Shaping a nanobody to fit ParE

How does one binder satisfy a surface that combines an exposed strand edge, a hydrophobic patch and a row of carboxylates? Each has its own chemistry, and any polar group stripped of water needs a new partner. That is the problem posed by our target, the plasmid stabilization system protein ParE from Flavobacteriaceae.

Here is the target: MGKKIIWSPSSLRQLEIIHQDILQLSKSLKIADGFIDDIIKSTDILISQPDIYTLDDNKIKNDGSYRSYEIRTYQISYRILTHTIRIIRVRYSGKEPRQH

And here is the starting nanobody: QVQLVESGGGLVQPGGSLRLSCAASGFTFNKYSMNWVRQPPGKGLEWVSGIYPDGNTLTYADSVEGRFTIIRDNDKKMVYLQMTSLKTEDTAVYYCAKDKKPGPMRGGSLEALDSEGQGTQVTVSS

Predicted structure:
């Protein structure tokens, strides 16, 4: 039993927006659902290996607990806490990096 | 058909703890996200917490995060809400709710949920 993954309501709304964008571009619910499933499943490794990905260089005042990675052109930013992994943001990574 | 049976409510003092249970039947439990919603006296329903089918992907309303823990047992088809540090504003009837569709969690949207049970009353009063 590793850590639990907590998505804030705002990070879930970001997933809903991504789903609608992919649905509009692909015209396929199957493709859009698969994309969201891939993003959610990509967090599974964090349960057992929370520090597998690099520190988030874009995080102001990063105390070493903020990390990020990319999947399917979206950047997932997360924070490692004692018993949880908190998903902070999901955003398109094809733009210039922004500070958090 | 779909049945959700809540239990475990009661009267507690502020700062107290309770554990709510929800027994589910009539659907493929492990394919659906499960949620708790509540209705305070004289108010509408508000979403409290959700848990994805894997049991490890969770979300909470800001008002309860850090105090409440949602848990599921797919083998027993049970959902739990462990409540601690209870406040008078947590007084409500609590309902277990299934997402209408399998797949990605929709958290915070009451329209995406099916709530079928009678609920269980939680009263926090000194």
């Amino acid at each position: 039993m590793g850590k639990k993954i907590i998505w804030s309501p705002s990070s879930l709304r970001q997933l809903e927006i991504i789903h609608q964008d992919i649905l509009q571009l692909s015209k396929s619910l199957k493709i859009a659902d698969g994309f969201i499933d891939d993003i959610i499943k990509s967090t599974d490794i964090l349960i057992s290996q929370p520090d597998i990905y690099t520190l988030d260089d874009n995080k102001i005042k990063n105390d070493g607990s903020y990390r990020s990675y990319e999947i399917r052109t979206y950047q997932i930013s997360y924070r490692i806490l004692t018993h949880t992994i908190r998903i902070i943001r999901v955003r398109y990574s094809g733009k210039e990096p922004r500070q958090h | 058909q779909v049945q959700l049976v809540e239990s475990g409510g009661g009267l507690v003092q502020p700062g107290g703890s309770l554990r709510l249970s929800c027994a589910a039947s009539g659907f493929t439990f492990n394919k659906y996200s499960m949620n708790w919603v509540r209705q305070p006296p004289g108010k509408g329903l508000e979403w409290v917490s959700g848990i994805y089918p894997d049991g490890n992907t969770l979300t909470y309303a800001d008002s309860v995060e850090g105090r409440f823990t949602i848990i599921r047992d797919n083998d027993k088809k049970m959902v739990y809400l462990q409540m601690t540090s209870l406040k008078t504003e947590d007084t409500a009837v609590y309902y277990c709710a299934k997402d209408k569709k399998p797949g990605p969690m929709r958290g915070g949207s009451l329209e995406a949920l099916d709530s079928e049970g009678q609920g269980t009353q939680v009263t926090v009063s000194s």

The structures are all computed models, so every effect on binding is a prediction, not a measurement. Residues are numbered sequentially along each chain, without an antibody scheme. Each mutant is built on the best design so far, which I call the reference, and is compared with it.

At the start, binder N56 and L58 pair their backbones with the target strand at I5 and W7. Binder Y52, P104 and M105 rest on the target's helices, at I40, I36 and L12 respectively.

We begin with L58V, and the predicted effect is negative. Besides pairing with the strand, the leucine lies against target K4. A shorter side chain may lose that contact, but the mutant cannot be placed reliably.

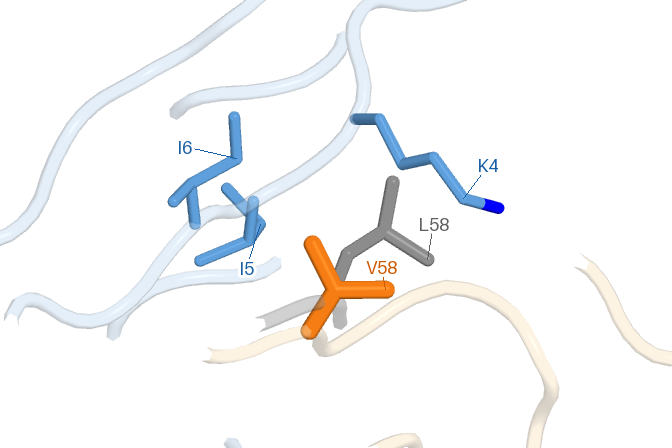
L58V beside target K4, I5 and I6, with the old side chain in gray, the new one in orange and target residues in blue. Here and below, any dashes link polar atoms that lie close in one sampled model; the discussion ignores those that don't recur across predictions.

T59Y is predicted to be neutral, so threonine stays. It hydrogen-bonds to the backbone of target W7 and nestles against W7 and L12. The tyrosine's placement is too uncertain to say what replaces those contacts.

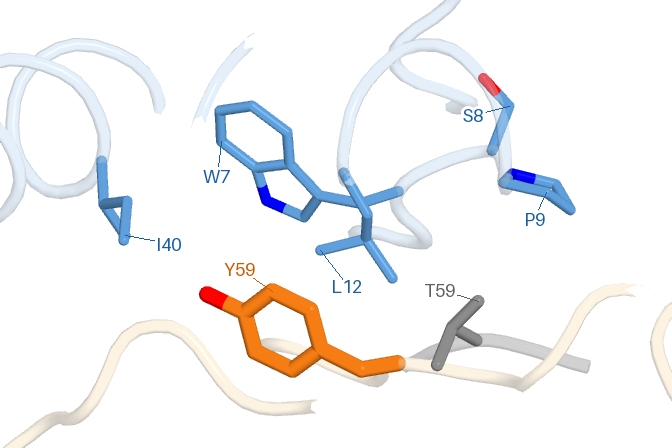
T59Y with target W7, P9, L12 and I40.

L58D is expected to reduce affinity. The model settles on no dependable arrangement, but a carboxylate is plausibly a poor substitute for leucine's nonpolar contact with target K4, despite the lysine's charge.

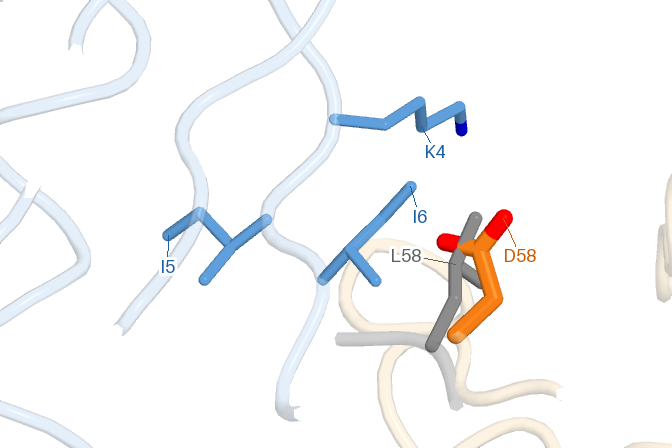
L58D laid onto the earlier design's pose, near target K4, I5 and I6.

P104F is expected to enhance affinity. Proline meets only target I36, whereas phenylalanine spans I36 and H19, probably covering more of the helical surface. Nearby, binder M105 gains contact with target W7, and binder R106 forms a salt bridge with target E16. This becomes the reference.

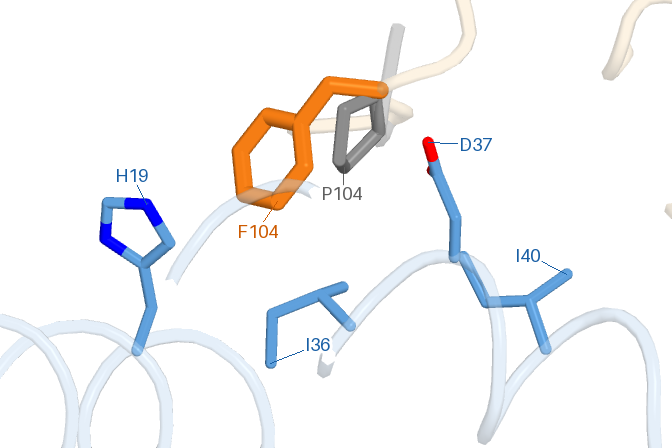
P104F among target H19, I36, D37 and I40.

For Y52F/N56I/S109R, the predicted effect is neutral, and the reference stands. Binder positions 52 and 56 lose their hydrogen bonds to target D37 and K4 but keep nonpolar contacts, while R109 adds a salt bridge to target E16. Gains and losses may cancel, though we cannot separate them here.

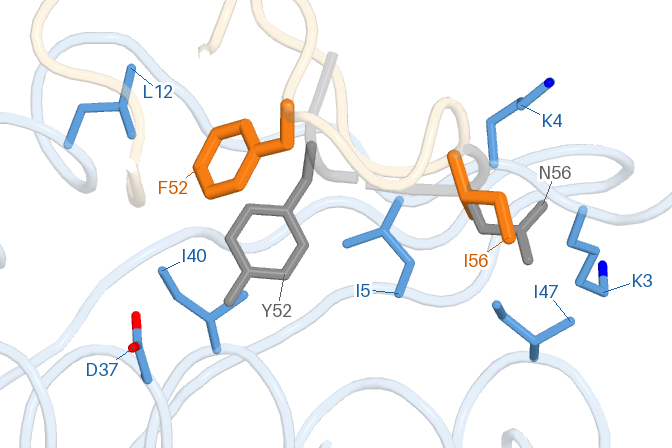
N56I and Y52F with target K4, I5, L12, D37, I40 and I47.

M105N is expected to leave affinity about the same, and is not kept. Methionine's contact with target W7 gives way to a faint brush with I40. Elsewhere, binder K101 gains a salt bridge to target D33 while binder Y52 and T59 lose hydrogen bonds, perhaps an even trade.

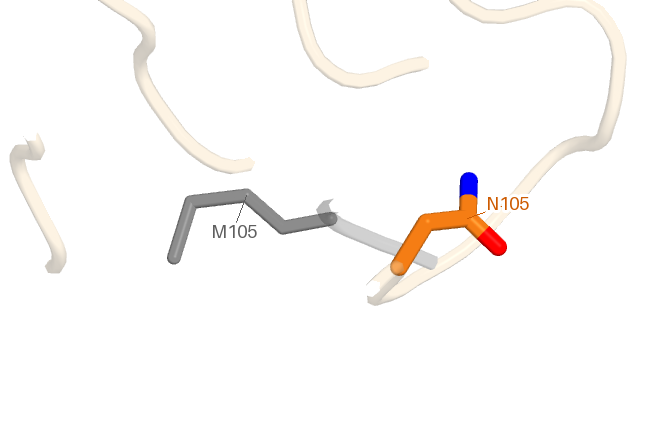
M105N with the old binder laid onto the new pose, and no target residue close enough to draw.

The N56D mutant is expected to be a weaker binder. Asparagine hydrogen-bonds to target K4, pairs with I5 and leans on I47. A negative charge may sit badly beside those nonpolar residues, although the mutant's geometry is uncertain.

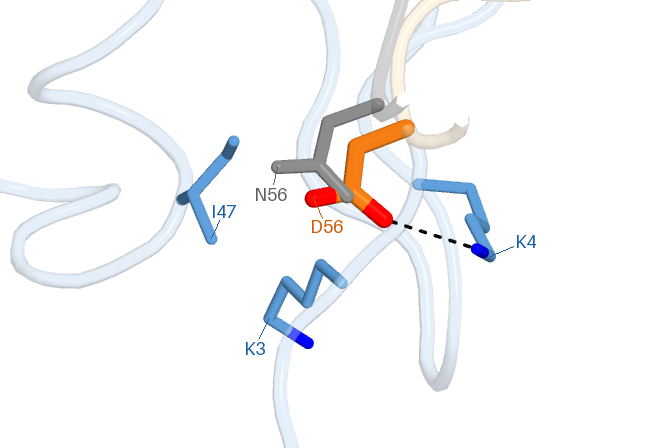
N56D near target K3, K4 and I47.

G55Y/T57Y/G107W is predicted to be strongly deleterious. The backbone of binder G55 bonds to target K4, while T57 and G107 only graze the hydrophobic patch. Three large rings could crowd the interface, but there is no trustworthy pose and no way to blame a single edit.

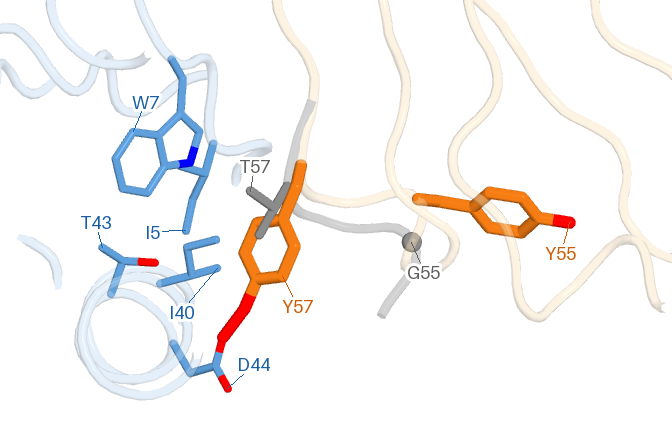
T57Y and G55Y with target I5, W7, I40, T43 and D44.

With N56D/L58F/M105V, the predicted effect is strongly negative. These edits alter both strand-pairing residues and the methionine that meets target W7, and the resulting complex is poorly defined. N56D is unfavorable alone, but the share of the other two is unknown.

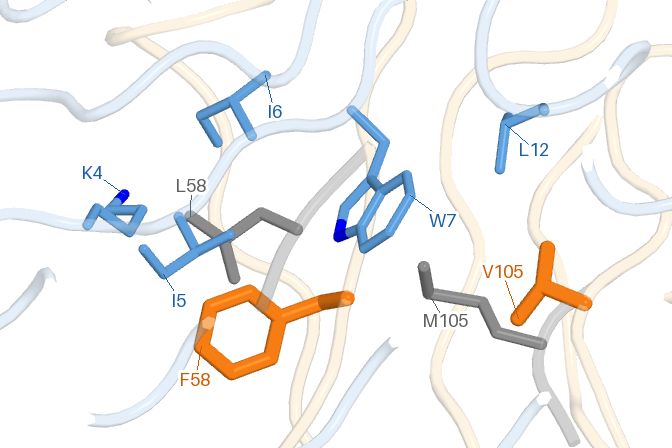
L58F and M105V with target K4, I5, I6, W7 and L12.

K101R is predicted to be beneficial. In the reference, lysine only skims target L29 and D33, whereas arginine makes a salt bridge with D33. The charge is unchanged, so the gain probably comes from the reach and hydrogen-bonding geometry of the guanidinium group. We carry R101 forward.

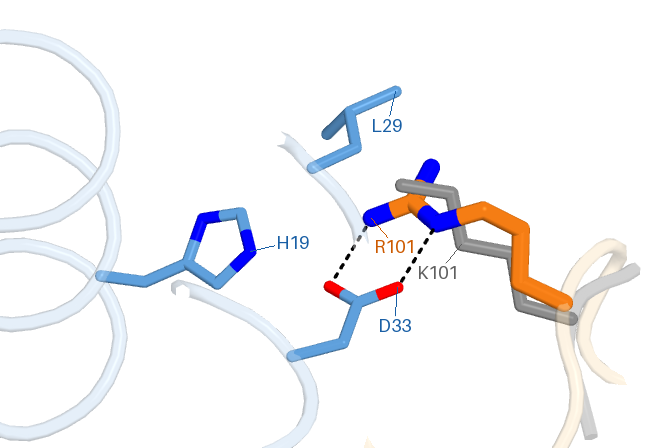
K101R beside target H19, L29 and D33.

The N56W mutant is expected to be a stronger binder. Tryptophan keeps the backbone pairing with target I5 and the contact with I47, and exchanges the hydrogen bond to K4 for one to D44. A broad nonpolar ring bearing a hydrogen-bond donor seems well suited to this mixed surface. W56 joins the reference.

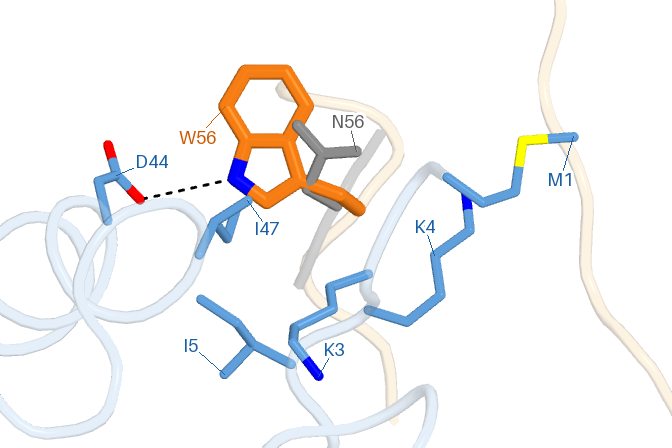
N56W with target K4, I5, D44 and I47.

T57S/L58V/S109R is expected to reduce affinity. Yet binder S57 gains a hydrogen bond to target W7, V58 retains its strand pairing, and R109 forms a salt bridge with target E16. Binder R106 no longer lies against E16, but overall the contacts do not explain the decline.

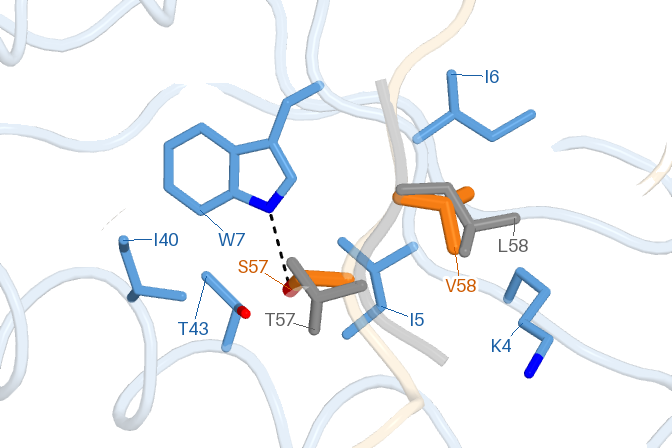
L58V and T57S with target K4, I6, W7 and I40.

For Y52F alone, the predicted effect is strongly negative. The ring still rests on target I40, but the hydrogen bond to D37 disappears with the hydroxyl, possibly leaving a partly buried carboxylate without a partner. The earlier neutral triple also contains this edit, so its companions or its different background may mask the cost.

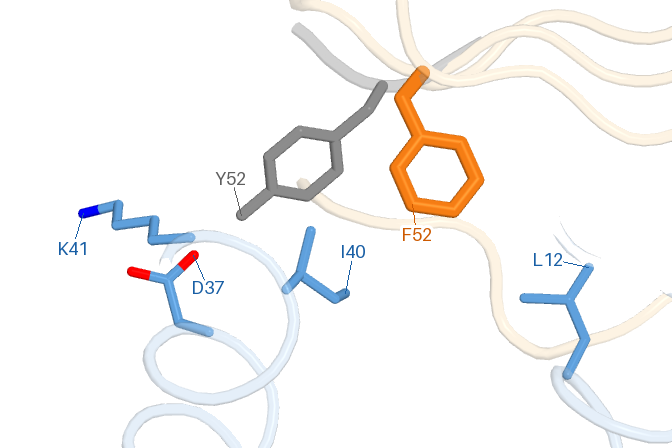
Y52F among target L12, D37, I40 and K41.

L58V, now on the current reference, is predicted to be deleterious. The backbone pairing survives, but the side chain trades target K4 for I6. That suggests leucine's contribution goes beyond holding the strands together.

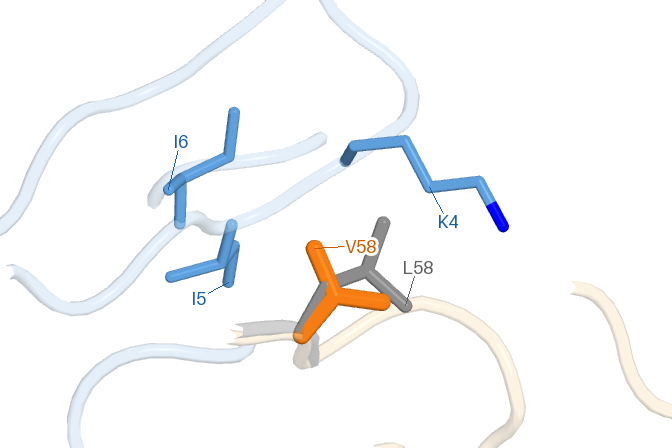
L58V next to target K4, I5 and I6.

R101V is expected to reduce affinity sharply. Valine scarcely reaches target D33 and cannot form the salt bridge. Together with K101R, this argues for a long, positively charged side chain here.

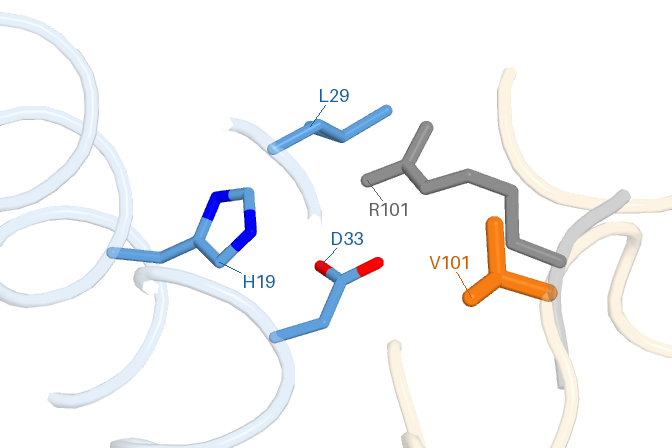
R101V beside target H19, L29 and D33.

D54N/L58V/G108L is predicted to be beneficial, and becomes the reference. Binder D54 sits close to the like charge of target D44, and asparagine replaces that repulsion with a hydrogen bond. Where G108 has no stable contact, leucine settles against target P9, L12 and R13. V58 again trades target K4 for I6. Since L58V alone is unfavorable, the gain probably comes from one or both of its companions, but neither is tested separately.

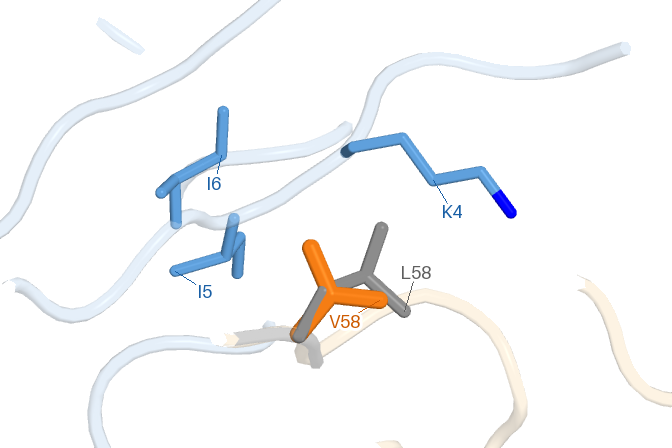
L58V from this triple mutant, with target K4, I5 and I6.

The best design therefore carries D54N/N56W/L58V/K101R/P104F/G108L, and is expected to be a much stronger binder than the starting nanobody, with a confidently modelled interface.

Its sequence is: QVQLVESGGGLVQPGGSLRLSCAASGFTFNKYSMNWVRQPPGKGLEWVSGIYPNGWTVTYADSVEGRFTIIRDNDKKMVYLQMTSLKTEDTAVYYCAKDKRPGFMRGLSLEALDSEGQGTQVTVSS

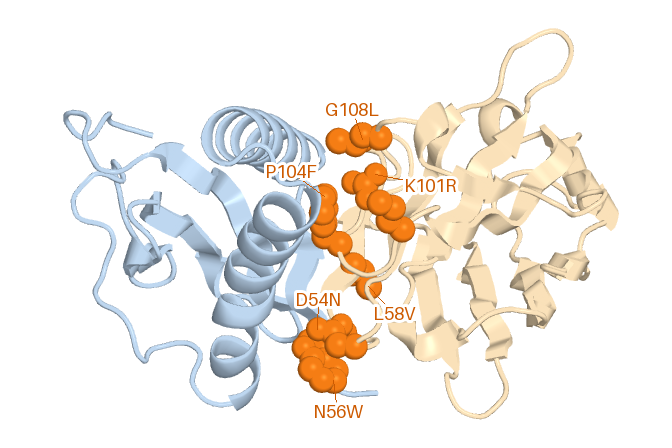
The whole final complex, with the target in pale blue, the binder in pale orange and side chains that differ from the start as orange spheres.

So what does ParE want from a binder? Along the strand, the predictions favor backbone pairing from binder positions 56 and 58 to target I5 and W7. They prefer tryptophan at 56, serving both target I47 and D44, and leucine at 58, even though the best design carries valine. On the helices, they favor an aromatic ring at binder position 104, across target H19 and I36, and possibly a leucine at 108.

They also favor giving the target's carboxylates partners: binder R101 for D33, the hydroxyl of binder Y52 for D37, and perhaps a neutral amide at binder position 54 for D44. They advise against removing that arginine or that hydroxyl, placing aspartate at 56 or 58, or loading positions 55, 57 and 107 with bulky rings all at once.